Target, an Mth938-like domain-containing protein from Pseudomonadota: MQLTEQRNEQQLFVRKADATNVVVIDRAFTTSLLLSSSEAVTDFPPRTVDQLDATAIDTILALKPEVVLLGTGMRAVFPAQAVLGEFLRRGIGLETMDNAAAARTFNVLAGEGRRVVAVFLLPG

Starting design, a 64-residue minibinder: DPVLFDADIIRSGDRYILLFEDEDGEFRLFTIDTSEVSDDDVPDALDEYFRENEGFYLRPRLLN

The predicted pose of the binder on its target:
Amino acid sequence: MQLTEQRNEQQLFVRKADATNVVVIDRAFTTSLLLSSSEAVTDFPPRTVDQLDATAIDTILALKPEVVLLGTGMRAVFPAQAVLGEFLRRGIGLETMDNAAAARTFNVLAGEGRRVVAVFLLPG
Amino acid sequence: DPVLFDADIIRSGDRYILLFEDEDGEFRLFTIDTSEVSDDDVPDALDEYFRENEGFYLRPRLLN
């Protein structure tokens, strides 16, 4: 039985995540970010779910995800039907959860080589 | 006293993934590459490995 710890060798890895703070590798973030296996996008204005507008969705989908993990802070806050409909219309999976769950799920899916984008909504 | 972590085990293709959060709140993820351990024995094998090599205990739970 061989064990290998995932430590950030070939892809971005979330070390900590809560309602106010996300740590990716050696960088800490307190404002909302988008995370793929290869990049962290910090120019992302929404801080709460109700601020996800068409521009925000376009920014997320520009990263060409197969699935989007929407981290909404301390607990899951589900987006409006219009947002859900837009992801459905484009054939992109959207999973809503708290930030810690989004981080854990991101680490698994990115480690499997999936094209995942995690959205972390942060208040800073 | 020994440190005990609740941990999740997920089957991913021909591998297992072990997840837990350590005492500092950091996410830990291990890829487990074995063909010689049955699914039923994976939790006990991991607990033994970490107890022997890392000095802590896991309460592993096999998911999916």
């Amino acid at each position: 039985m061989q064990l290998t710890e995932q430590r950030n060798e070939q892809q971005l890895f979330v070390r900590k995540a809560d309602a106010t703070n996300v740590v990716v590798i050696d960088r800490a973030f307190t404002t909302s970010l988008l995370l793929s296996s290869s990049e962290a996008v910090t120019d992302f204005p929404p801080r709460t779910v109700d601020q996800l507008d068409a521009t925000a969705i376009d920014t997320i989908l520009a990263l060409k995800p197969e699935v989007v993990l929407l981290g909404t802070g301390m607990r899951a806050v589900f987006p409006a039907q219009a947002v859900l409909g837009e992801f459905l219309r484009r054939g992109i999976g959207l999973e809503t959860m708290d930030n810690a769950a989004a981080a854990r799920t991101f680490n698994v899916l990115a480690g499997e080589g999936r094209r995942v984008v995690a959205v972390f909504l942060l208040p800073g | 006293d020994p440190v005990l972590f609740d941990a999740d085990i997920i089957r991913s293709g021909d591998r297992y993934i072990l997840l837990f959060e350590d005492e500092d709140g950091e996410f830990r993820l291990f890829t487990i590459d074995t063909s010689e351990v049955s699914d039923d024995d994976v939790p006990d094998a991991l607990d033994e490995y970490f107890r022997e090599n890392e000095g802590f205990y896991l309460r592993p739970r096999l998911l999916n």

The site combined the target's N-terminal tail (M1 to Q6), its F13 to A17 segment, and helical residues from A100 to E112. The binder's third strand paired with the tail through backbone hydrogen bonds and set F27 and L29 against the other two regions. Its first two strands met the target's R104, V108 and E112, while its helix covered the target's M1 and L3.

All structures and changes in binding were computed predictions, with nothing measured at the bench. Each design was made by mutating the template, meaning the best binder up to that point.

Design 1, S12N+F27I+F50I, underperformed the starting template in silico. Binder F27 had nestled among target V14 to A17, A100, A103 and R104, while S12 had hydrogen-bonded to target E112 and F50 had touched target L3. The mutant could not be placed reliably. Losing the broad F27 ring was a plausible cause, though not an isolated one.

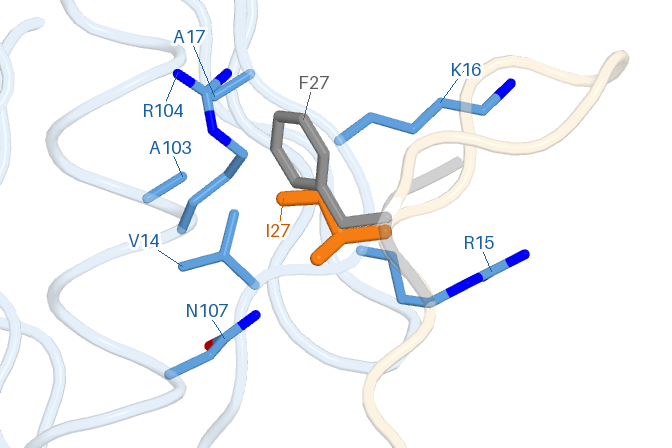
F27I near target V14 to A17, A103 and R104, with the old side chain gray, the new one orange and target residues blue. In every panel, a dashed line is a polar contact in that particular model; only those that persist from model to model count as bonds in the text.

With E26Y+T34K+L46K+F50L, design 2, predicted binding was far weaker. No dependable pose emerged. The mutations removed binder E26's salt bridge to target R15 and put a charge where helix residue L46 had covered target M1 and L3; either could have been costly.

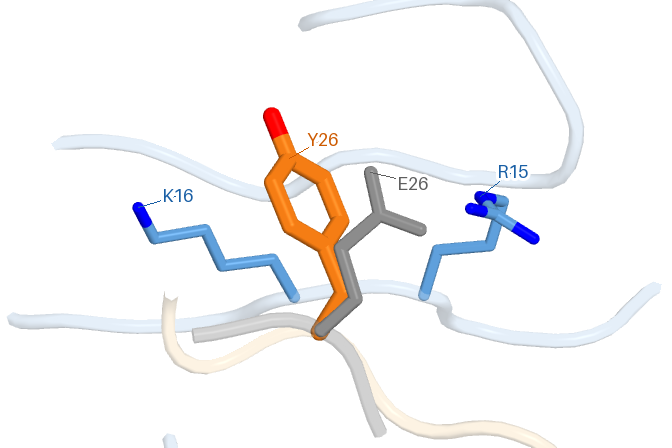
E26Y beside target R15 and K16.

Design 3 carried L4F+A7G+I32V and left the modelled interaction essentially unchanged. Binder positions 4 and 7 had no lasting contact before or after, and valine at 32, although smaller, still reached target M1 and L3.

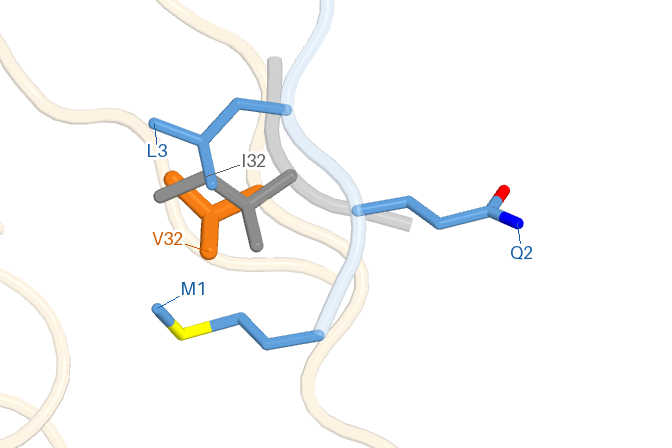
I32V with target M1, Q2 and L3.

In design 4, S12Y+G25Y+F27D, the modelled interaction got weaker. Binder D27 formed a salt bridge with target R15 in place of the ring's extensive packing and the backbone hydrogen bond. The binder shifted: Y12 lay against target Q11, F13, N107 and G111, Y25 found no steady partner, and E26 lost its salt bridge. The new contacts apparently did not repay the losses.

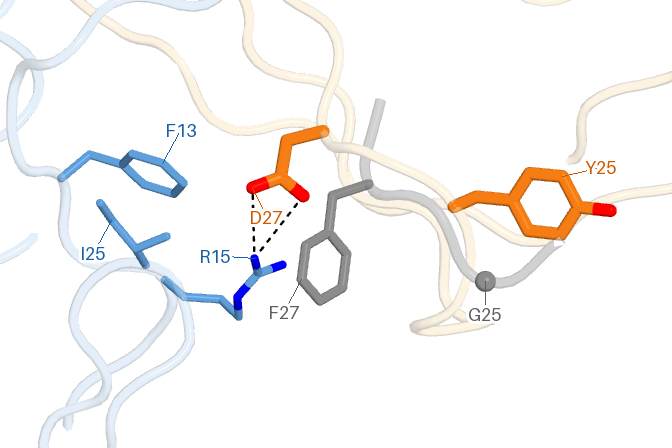
F27D+G25Y near target F13, R15 and I25, with the old binder superimposed on the new pose.

L29N alone, design 5, made predicted binding much weaker. Binder L29 had paired its backbone with target Q6 and rested its side chain against Q6, F13, N107 and V108. Asparagine gave no trustworthy pose, suggesting that a short polar group could not fill this spot.

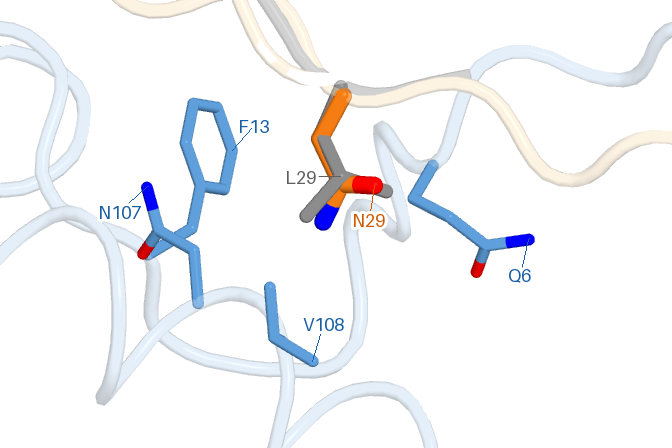
L29N among target Q6, F13, N107 and V108.

Design 6, E23Q+E26D+L29Q, roughly matched the template in silico. Binder Q29 kept leucine's contacts and added hydrogen bonds to target Q6 and the N107 backbone; being one methylene longer than asparagine may have allowed this. Binder D26 formed salt bridges with target R15 and K16, while Q23 stayed out of contact. The template was retained.

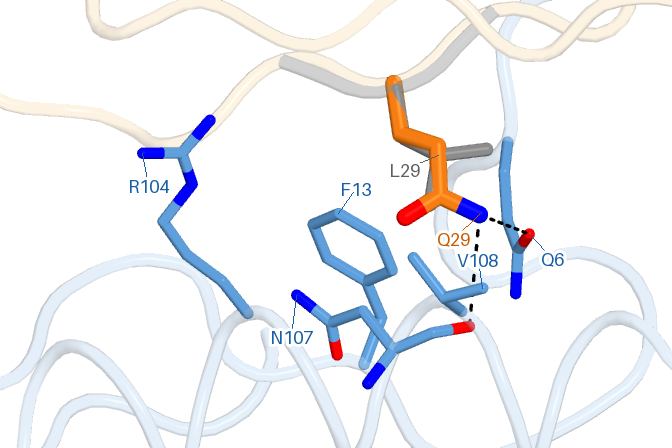
L29Q with target Q6, F13, R104, N107 and V108.

For design 7, E26Q+L29Y+L46I, the modelled interaction became far weaker. With no reliable pose, the cause could only be inferred: tyrosine may have been too bulky between target F13 and V108, and neutral glutamine could not preserve the salt bridge to target R15.

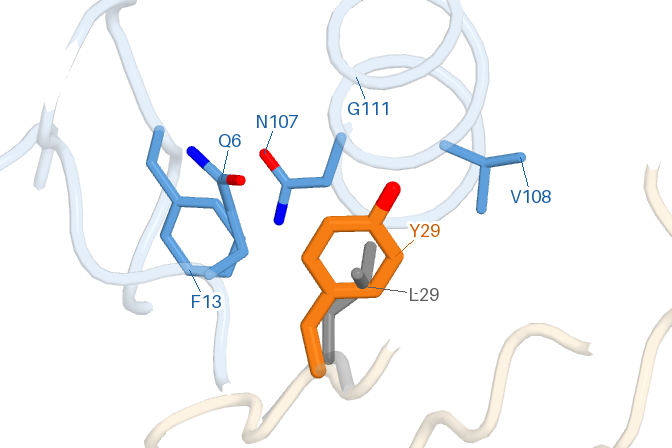
L29Y overlaid on the earlier pose, near target Q6, F13, N107, V108 and G111.

D24W+E26R+D33T, design 8, underperformed heavily in silico. Binder D24 and E26 had sat against target K16 and R15, so the mutations took two acids away from a basic patch and added a positive charge. Repulsion was a reasonable suspect, but the mutant's placement was too uncertain to show it.

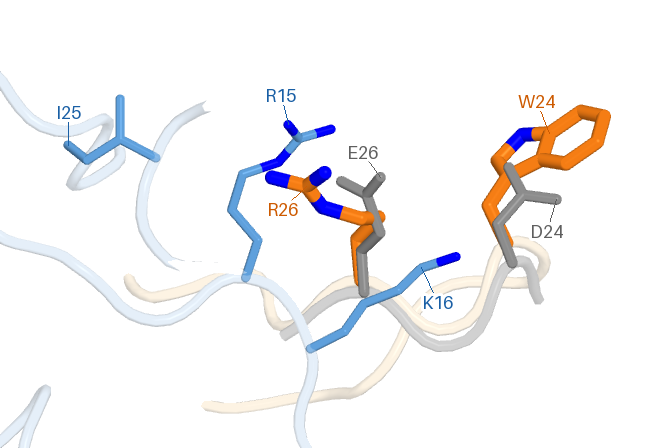
E26R+D24W overlaid on the earlier pose, beside target R15, K16 and I25.

Design 9 introduced L4V+R11K+I32L, and predicted binding was stronger. Of the three positions, only 32 touched the target, still at M1 and L3. Nearby, binder F30 gained contact with target T4, and binder Y49 replaced A45 against target M1. Leucine's different branching may have settled the tail better, although its effect was not isolated. This became the template.

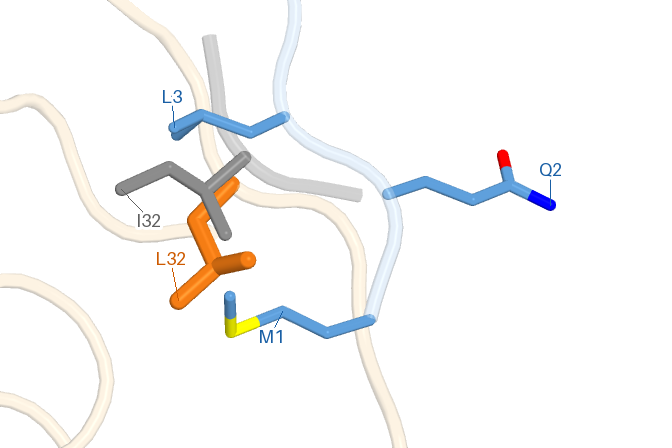
I32L against target M1, Q2 and L3.

Predicted binding weakened in design 10, F20L+D33A+F50Y. Binder position 33 lost its backbone hydrogen bond to target Q2, position 20 lost a glancing contact with target R104, and Y50 stayed on target L3. Binder S12, I17 and L19 also lost contacts with target E112 or V108, although I10 gained one with V108. The grip seemed to loosen at both tail and helix.

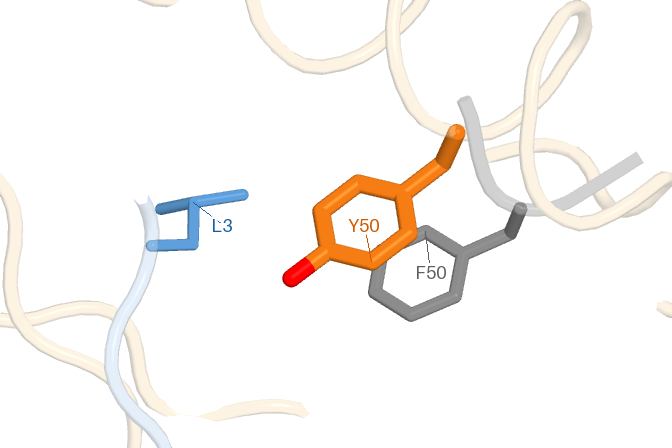
F50Y next to target L3.

Design 11, the single mutation D33P, outperformed the template in silico. At the end of the binder's third strand, proline exchanged the backbone hydrogen bond to target Q2 for packing against that residue, and binder E36 picked up target M1 and Q2. The rigid ring may have steered the following loop toward the tail. D33P was carried forward.

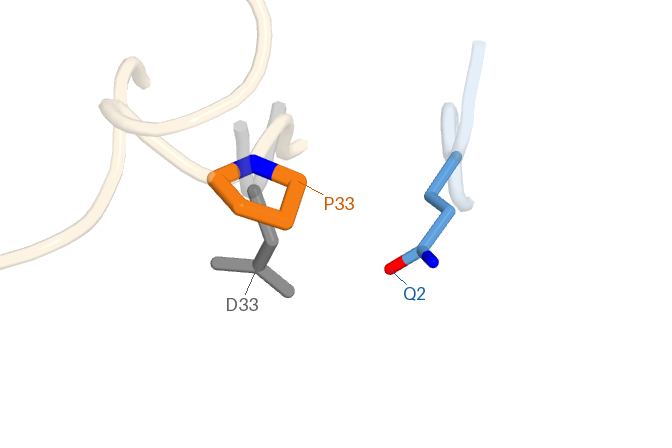
D33P beside target Q2.

D8N+L19G+L29F+F30R made the modelled interaction much weaker in design 12. Every mutated residue had been engaged: D8 in a salt bridge with target R104, L19 on target V108, L29 in its niche by target F13, and F30 along target L3 to E5. No credible pose remained, and the blame could not be apportioned.

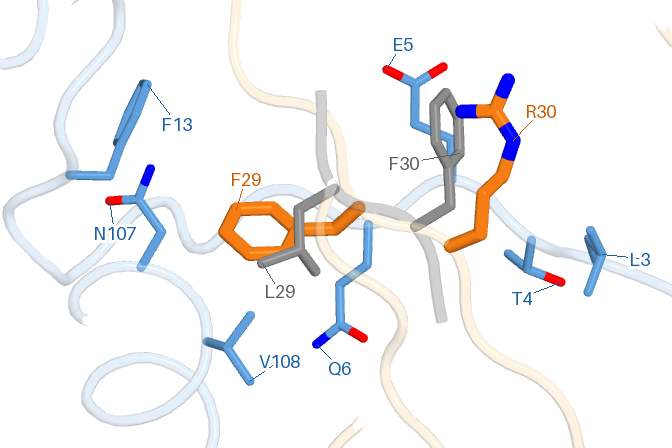
L29F+F30R with target L3 to Q6, F13, N107 and V108.

Design 13, F50Y by itself, underperformed in silico. The ring still lay on target L3, but binder P33 lost its contact with target Q2. The added hydroxyl may have suited this nonpolar spot poorly and nudged the tail.

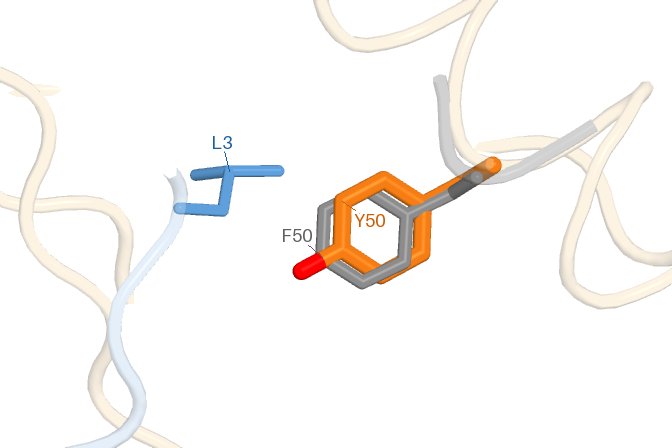
F50Y and target L3.

With L29V, design 14, predicted binding was weaker. Valine kept the backbone hydrogen bond and the packing with target Q6 and F13, but no longer reached N107 or V108. It seemed too short to span the site, and a new contact between binder T31 and target Q6 did not compensate.

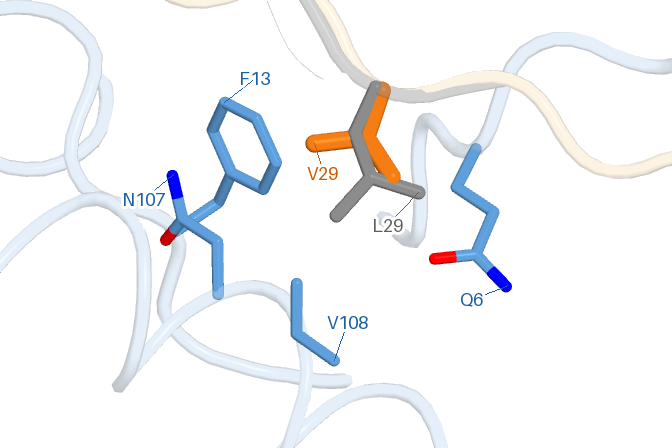
L29V facing target Q6, F13, N107 and V108.

In design 15, F5I+R15K+L19T+D47R, the modelled interaction got stronger. On the binder's second strand, T19 gave up leucine's packing on target V108 and made a backbone hydrogen bond with target R104. Binder I10 now met V108, while binder E36 let go of target M1. The other mutated positions had no persistent contacts, making L19T the likeliest contributor, though unproven. All four mutations entered the template.

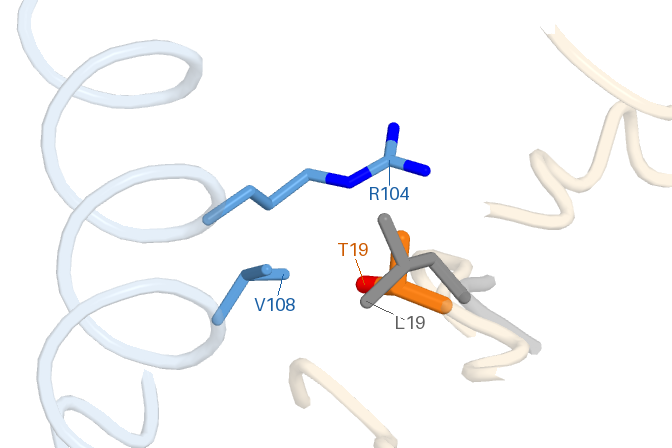
L19T near target R104 and V108.

P60A, design 16, made no appreciable difference to predicted binding. Neither residue at this position on the binder's fourth strand engaged the target, and the template kept its proline.

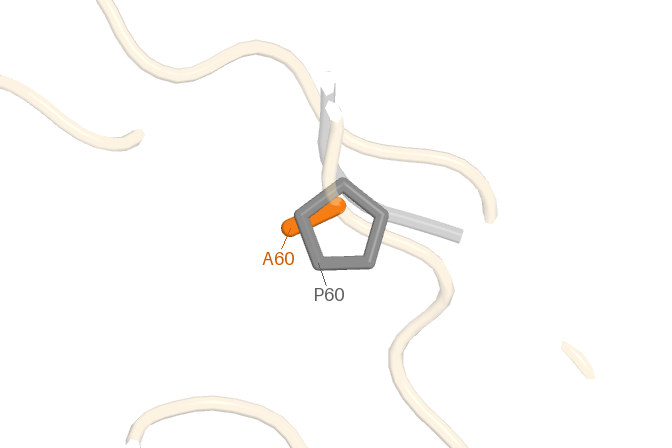
P60A, with no target residue near enough to draw.

Design 17, I17V+E21F+L29F+F30P, underperformed by a wide margin in silico. Its pose was unresolved. Proline at 30 could have distorted the binder strand that paired with the target's tail, phenylalanine at 29 could have crowded its niche, and I17V shortened a side chain that had touched target V108 and E112.

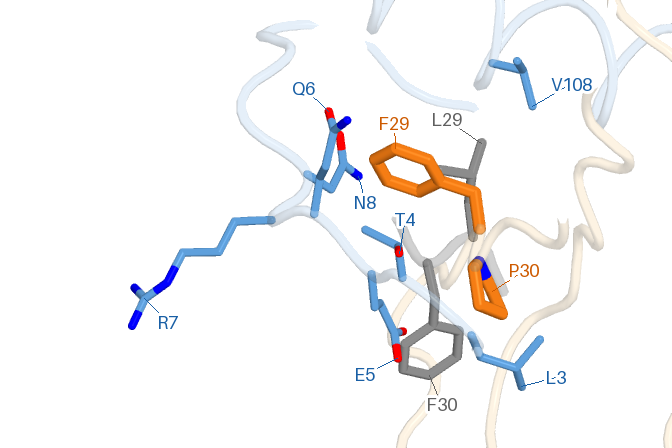
L29F+F30P alongside target L3 to N8 and V108.

For design 18, E23Q, the modelled interaction stayed about level. This binder loop position had no stable target contact as either acid or amide, and the mutation was not kept.

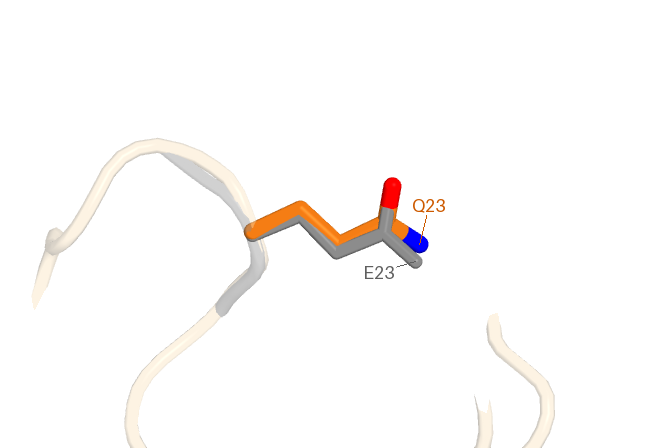
E23Q, with no target residue within drawing range.

Design 15 was the best overall, with a confidently modelled interface and far stronger predicted binding than the start. It carried L4V+F5I+R11K+R15K+L19T+I32L+D33P+D47R.

Final sequence: DPVVIDADIIKSGDKYILTFEDEDGEFRLFTLPTSEVSDDDVPDALREYFRENEGFYLRPRLLN

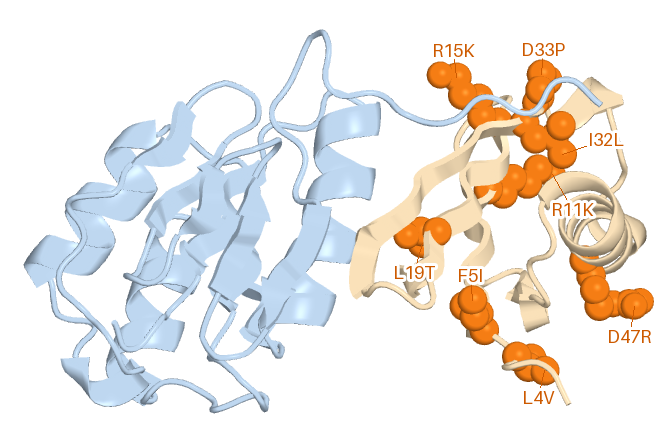
The whole final complex, with the target pale blue, the binder pale orange and side chains that differ from the start as orange spheres.

The predictions favored a binder that paired a strand with the target's tail, through the backbones of positions 29 and 31, and anchored it with F27 and L29. Position 29 appeared to need the right reach between target F13 and V108: leucine served and glutamine was tolerated, whereas valine and especially asparagine weakened predicted binding. Designs with an aromatic residue at 29, or without phenylalanine at 27, all underperformed in silico, though always with other mutations present.

Around target M1 to L3, the predictions favored largely nonpolar cover from binder F30, L32, P33, L46, Y49 and F50. Single mutations supported proline over aspartate at 33 and phenylalanine over tyrosine at 50. Toward target R15 and K16, they favored an acid at binder position 26, either glutamate or aspartate. On the helical face, the best design met target R104 with D8 and T19, V108 with I10 and I17, and E112 with S12. On the less direct evidence of combined mutations, the predictions argued against positive charge facing target R15, charge in the cover over the tail, and proline in the middle of the pairing strand.